The binder covers a surface of an ABM domain-containing protein where beta strands meet helices. One strand offers exposed backbone and a mix of greasy and charged side chains, while the neighboring helices add a hydrophobic patch.

The target sequence: MIAVIAEVRVKDGAESDFVAVVEALSRRVHEHEPGNLMYRLTRSPSETRQYKFIELYADGAALRAHGESPHFRASLDSMEGLLDGAPRIEYLDVVHLGE

The starting design, a helical minibinder of 93 residues: SKRREALRIAFVGLLMKFFGFPEEEAEAQAKNVSAEDLENMIMHLLQMAGLMSKEAREEEVEKAVEFAKEQGSEEAAEELKEAHEEIERILFN

Structure prediction before any mutation:
Amino acid sequence: MIAVIAEVRVKDGAESDFVAVVEALSRRVHEHEPGNLMYRLTRSPSETRQYKFIELYADGAALRAHGESPHFRASLDSMEGLLDGAPRIEYLDVVHLGE
Amino acid sequence: SKRREALRIAFVGLLMKFFGFPEEEAEAQAKNVSAEDLENMIMHLLQMAGLMSKEAREEEVEKAVEFAKEQGSEEAAEELKEAHEEIERILFN
Repeated sequence: MIAVIAEVRVKDGAESDFVAVVEALSRRVHEHEPGNLMYRLTRSPSETRQYKFIELYADGAALRAHGESPHFRASLDSMEGLLDGAPRIEYLDVVHLGE
Repeated sequence: SKRREALRIAFVGLLMKFFGFPEEEAEAQAKNVSAEDLENMIMHLLQMAGLMSKEAREEEVEKAVEFAKEQGSEEAAEELKEAHEEIERILFN
């Protein structure tokens, strides 16, 4: 199980368009990616243009499938021009807490 | 082995050049990661680079390739070039 934190900064005034793109993307992830266990968009309360995707994947193959999906590609086209700079991506091992 | 080390160098280069990680932190993320997971993570990072303009991501891939060559790994440089070309053909064509 692999966790991903993807951090992006949204251009000033693009927040509503960005959230709409992510809403459509998230729905497709839930519908078509059985290996995705969580896909949540969050926003910093103090930096309101700073967003984080909180994601869980069953394994590395599931992670690769997400990035290869038609709905991910469509989201890249729809996000064009909405972001300030490159995303920051962190990969995390999941600590099993029993049960 | 030799392929896992090439993938590790490629992954570290991408984290440093695309995503601004300090070298020590990028190396820590690659530590104890299998060749299969490194390959999947490299592909995922290149797919996420699609959030940048085509010109910008090509420039950053070239910087990561240069890092790989500076580390003495032509194999890592080739892994990066091949992965980038595949992602560009499949997802951004």

What follows is a ranked series of candidates, each compared with the parent sequence, meaning the best design up to that point. All structures and binding outcomes here are computed predictions, and none has been measured in an experiment.

The first candidate is Met48Val, in the binder's third helix, where methionine lies against the target's Phe72 and Ile89. Predicted binding is about the same. Valine keeps Ile89 and trades Phe72 for Pro87, so a shorter hydrophobic side chain seems adequate. The parent sequence keeps methionine.

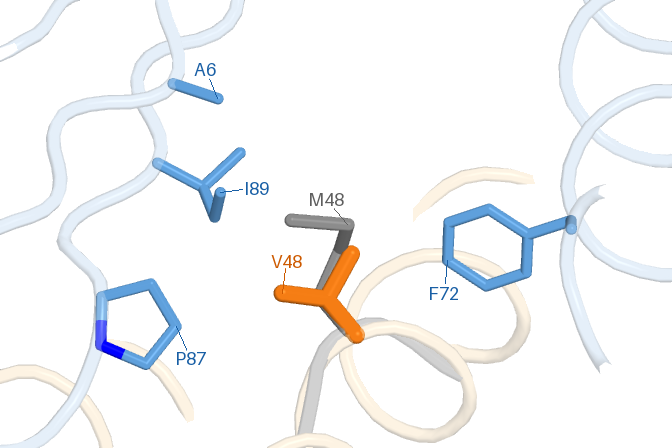
Met48Val, with the old side chain in gray, the new one in orange, and the target's Ala6, Phe72, Pro87 and Ile89 in blue. Each close-up shows one of several predicted models, with close polar atoms joined by dashes; a bond that most other predictions lack is treated as absent in the text.

In the binder's fifth helix, Leu91Glu replaces a leucine that rests on the target's Arg73. This candidate is expected to bind much as its parent does, and is set aside. Despite their opposite charges, glutamate only grazes the arginine. Elsewhere, binder Gln47 gains a hydrogen bond to the backbone of target Gly67, while binder Met43 leaves target Arg64.

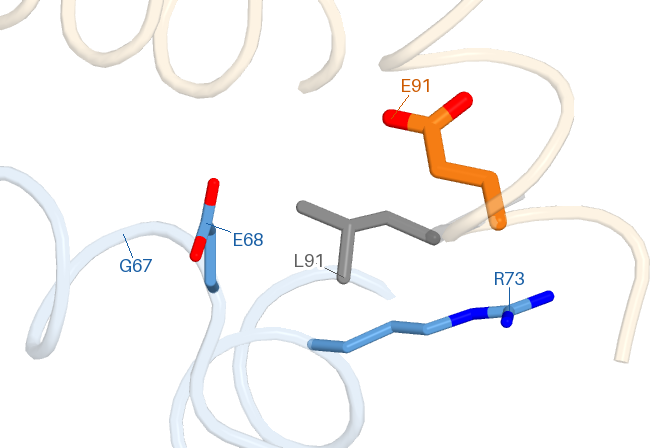
Leu91Glu beside the target's Gly67, Glu68 and Arg73.

Leu51Met alters a third-helix leucine nestled among the target's Leu76, Met79, Leu83 and Pro87. It is predicted to leave binding roughly unchanged, and leucine stays. Methionine holds only Leu76 and Pro87, and the binder's Phe19 and Leu91 lose contact with target Arg88 and Arg73, respectively. Partial coverage of this greasy patch may be enough.

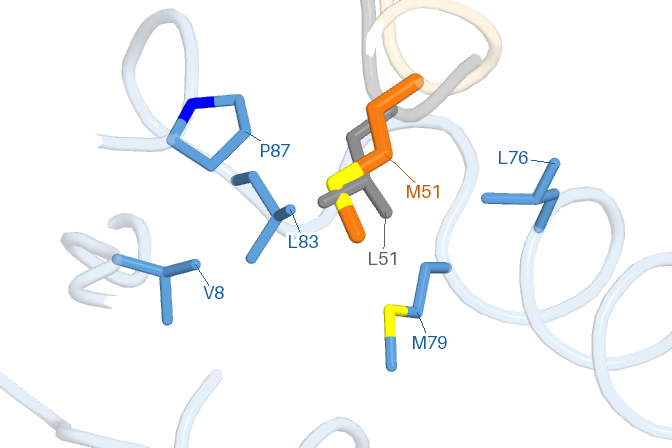
Leu51Met among the target's Val8, Leu76, Met79, Leu83 and Pro87.

Leu45Trp, in the same helix, replaces a leucine that sits against Ile89 and Tyr91 on the target's strand. The replacement is predicted to weaken binding and is dropped. The binder can no longer be placed reliably on the target, so there are no new contacts to interpret. Plausibly, tryptophan's double ring needs more room than this spot offers.

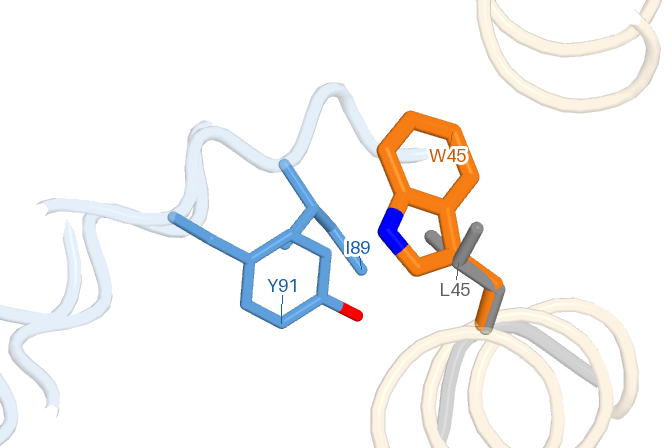
Leu45Trp with the target's Ile89 and Tyr91.

Near the binder's C terminus, Phe92Asp puts a charge in place of a ring that touches the target's Leu76. The candidate is predicted to bind about equally well and is not kept. Aspartate finds no lasting partner. Binder Gln47 picks up target Glu68, while the binder's Phe19, Met41 and Met52 give up interactions, including Met41's backbone hydrogen bond to target Tyr91. The ring appears dispensable.

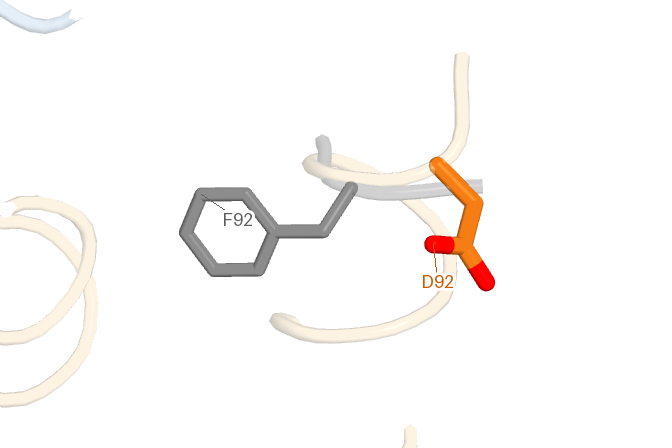
Phe92Asp, with the old binder overlaid on the new pose and no target residue near enough to draw.

Phe21Ile falls in the loop after the binder's first helix, where phenylalanine covers the target's Arg88 and Ile89. Little changes in predicted binding, so phenylalanine remains. Isoleucine reaches only Arg88, suggesting that this loop's contact with Ile89 adds little.

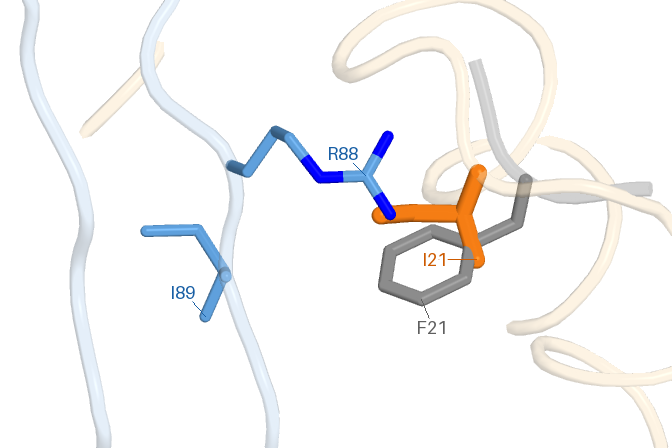
Phe21Ile next to the target's Arg88 and Ile89.

Ile90Tyr changes a fifth-helix residue whose backbone hydrogen bonds to the target's Arg73. The result is expected to be neither a stronger nor a weaker binder, and isoleucine stays. Tyrosine makes the same bond, which makes sense for an interaction that uses the main chain.

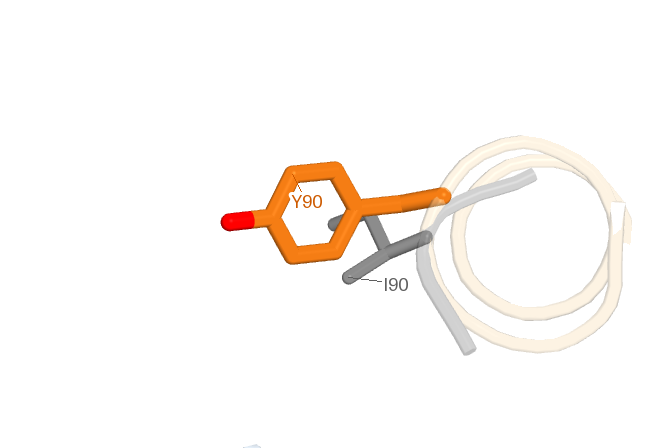
Ile90Tyr, with no target residue close enough to show.

In the binder's first helix, Leu15Gln replaces a leucine that only brushes the target's Ile89. This replacement is predicted to strengthen binding, and it enters the parent sequence. Glutamine forms a hydrogen bond to the backbone of Ile89. The likely reason for the gain is that its amide satisfies an exposed polar group on the strand, something leucine's hydrocarbon side chain cannot do. Even a hydrophobic target residue can offer a polar partner through its backbone.

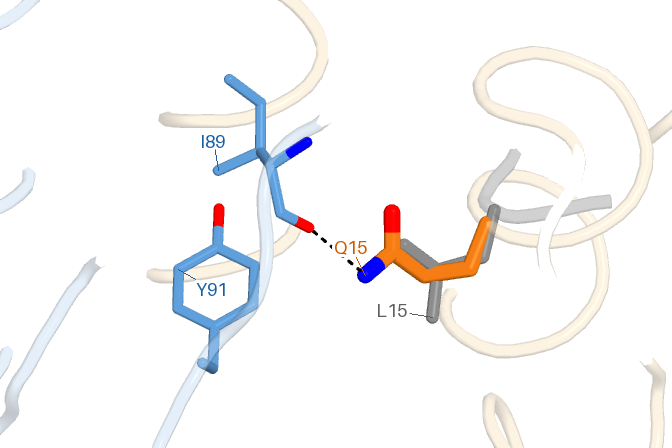
Leu15Gln alongside the target's Ile89 and Tyr91.

With Gln15 in place, Pro22Asp changes a binder loop residue in glancing contact with the target's Arg88. Predicted binding holds level, and proline is retained. Aspartate makes no consistent contact with the target, so a nearby opposite charge again fails to produce a salt bridge.

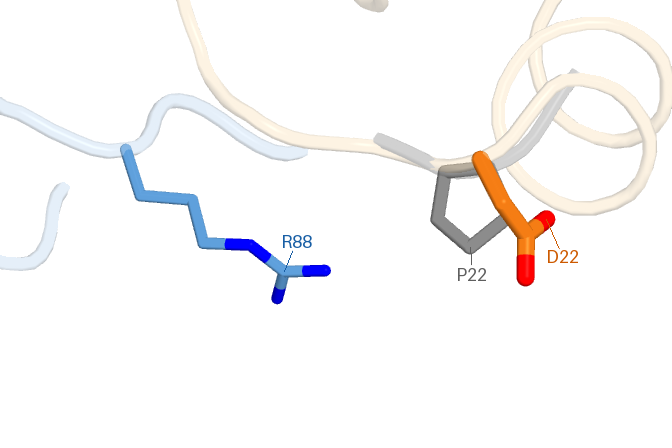
Pro22Asp near the target's Arg88.

Phe21Met returns to the loop phenylalanine, which in this parent sequence spans the target's Arg88, Ile89 and Glu90. The candidate is expected to be a comparable binder and is not adopted. Methionine merely skims Arg88 and Ile89, and the binder's Phe19 and Met52 lose touch with target Arg88 and Ala86, respectively. The contacts do not explain why these losses cost so little.

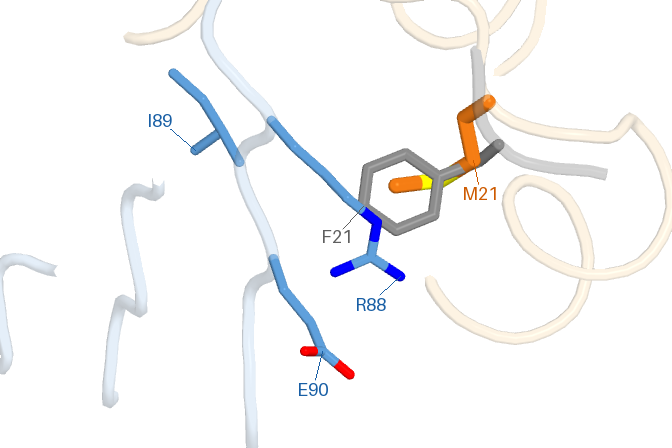
Phe21Met with the target's Arg88, Ile89 and Glu90.

Phe21Leu swaps the same ring, over the same stretch of strand, for a branched side chain. It is predicted neither to boost nor to diminish binding, so phenylalanine stays. Leucine contacts only target Arg88, which binder Phe19 no longer touches. With isoleucine, methionine and leucine all tolerated, this position does not seem to need an aromatic ring.

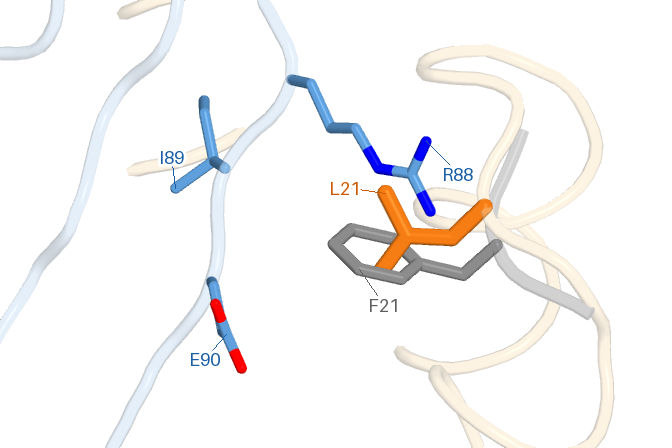
Phe21Leu beside the target's Arg88, Ile89 and Glu90.

Back in the binder's third helix, Gln47Ser shortens a side chain that lies against the target's Gly67. This candidate is expected to be a much stronger binder and becomes the parent sequence, carrying Gln15 with it. Serine still touches Gly67, and the new contacts appear in the fifth helix: binder Ile90 meets target Glu68, and binder Leu91 meets target Phe72. Glycine has no side chain, so a small residue opposite it may let the helices of the two proteins settle closer together.

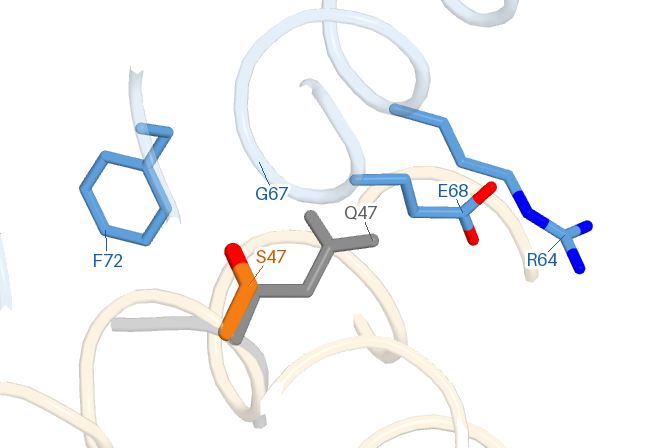
Gln47Ser facing the target's Arg64, Gly67, Glu68 and Phe72.

Ser47Phe puts an aromatic ring in place of that serine opposite target Gly67. The candidate is predicted to bind worse, and serine is kept. Phenylalanine touches both Gly67 and Glu68, but the binder's Ile90, Leu91 and Phe92 come away from the target's Glu68, Phe72 and Leu76, respectively. Bulk here probably props the fifth helix away, which would explain why serine outranks both glutamine and phenylalanine.

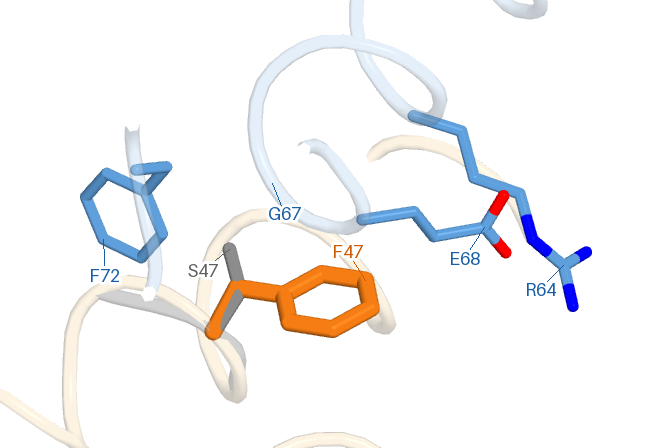
Ser47Phe facing the target's Arg64, Gly67, Glu68 and Phe72.

Just past the binder's third helix, Met52Trp replaces a methionine resting on the target's loop residues Ala86 and Pro87. It is predicted to diminish binding sharply and is discarded. Tryptophan lies against target Arg73 instead, and the interface rearranges. Binder Gln29 loses its hydrogen bond to the backbone of target Tyr91, and binder Leu51 leaves target Leu76. New contacts, including a salt bridge from binder Glu39 to target Arg64, apparently cannot compensate. The large ring may not fit where methionine does, forcing the binder to shift.

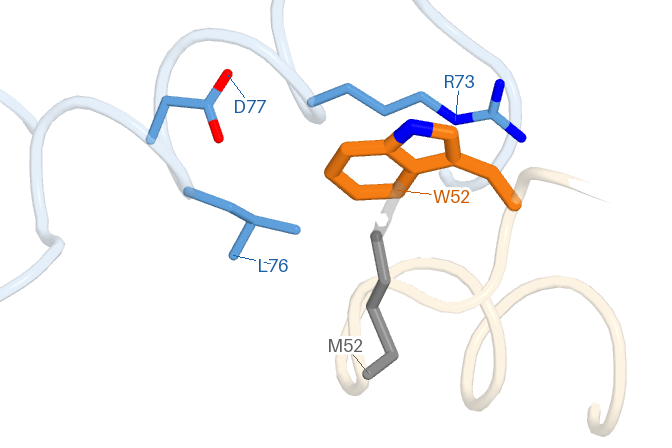
Met52Trp with the target's Arg73, Leu76 and Asp77, the old binder overlaid on the new pose.

Phe92Met exchanges the fifth-helix ring on target Leu76 for a flexible hydrophobic chain. No real change in binding is predicted, and phenylalanine remains. Like aspartate earlier, methionine has no stable target contact. Among other shifts, the binder's Gln15 and Leu45 gain interactions with target Tyr91, while the salt bridge from binder Glu25 to target Arg88 disappears. These gains and losses may offset each other.

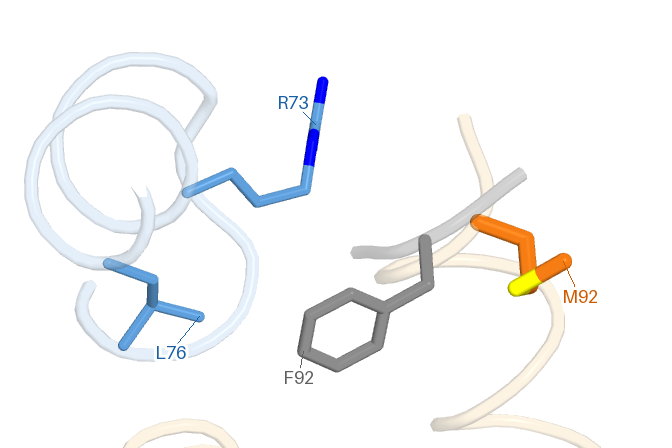
Phe92Met near the target's Arg73 and Leu76.

Asn93Leu changes the binder's C-terminal residue, which lightly touches the target's Arg73. Binding is expected to stay about where it is, and asparagine is kept. Leucine does not settle on the target, perhaps because the end of the chain is too mobile.

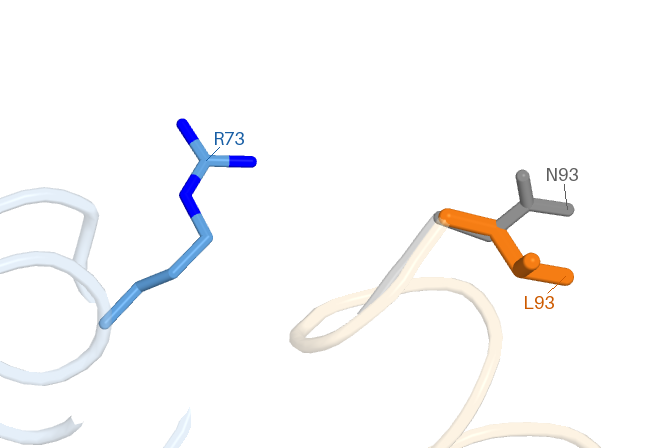
Asn93Leu with the target's Arg73.

The best design overall combines Leu15Gln and Gln47Ser, and it is predicted to bind far better than the starting design, with a confidently modelled interface.

Its sequence: SKRREALRIAFVGLQMKFFGFPEEEAEAQAKNVSAEDLENMIMHLLSMAGLMSKEAREEEVEKAVEFAKEQGSEEAAEELKEAHEEIERILFN

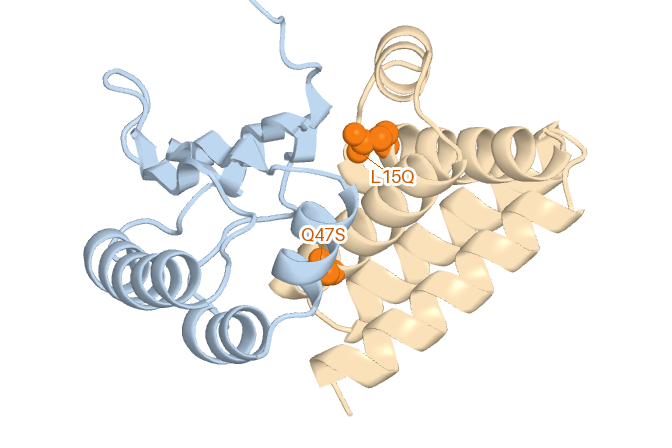
The final complex, with the target in pale blue, the binder in pale orange, and the side chains from Leu15Gln and Gln47Ser as orange spheres.

Along this target's strand, the predictions favor a binder that combines hydrogen bonds with hydrophobic cover. The binder's Gln15 and Gln29 bond to the backbone of target Ile89 and Tyr91, while its Phe11, Phe19, Met41, His44 and Leu45 surround those side chains and its Glu25 pairs with target Arg88. Of these, only positions 15 and 45 are varied, favoring glutamine's amide at 15 and a medium-sized hydrophobic residue at 45. The roles of the others are inferred from the modelled structure alone.

Against the target's helices and loop, the predictions favor a small residue such as serine at binder position 47, opposite target Gly67, with moderately sized hydrophobic side chains at binder positions 48, 51 and 52. Binder positions 21, 22 and 90 through 93 tolerate the replacements tried, and adding acidic residues near the target's arginines brings no predicted gain. The thing to avoid is a bulky aromatic side chain where the third helix and its following loop meet the target closely: tryptophan at 45, phenylalanine at 47 and, above all, tryptophan at 52.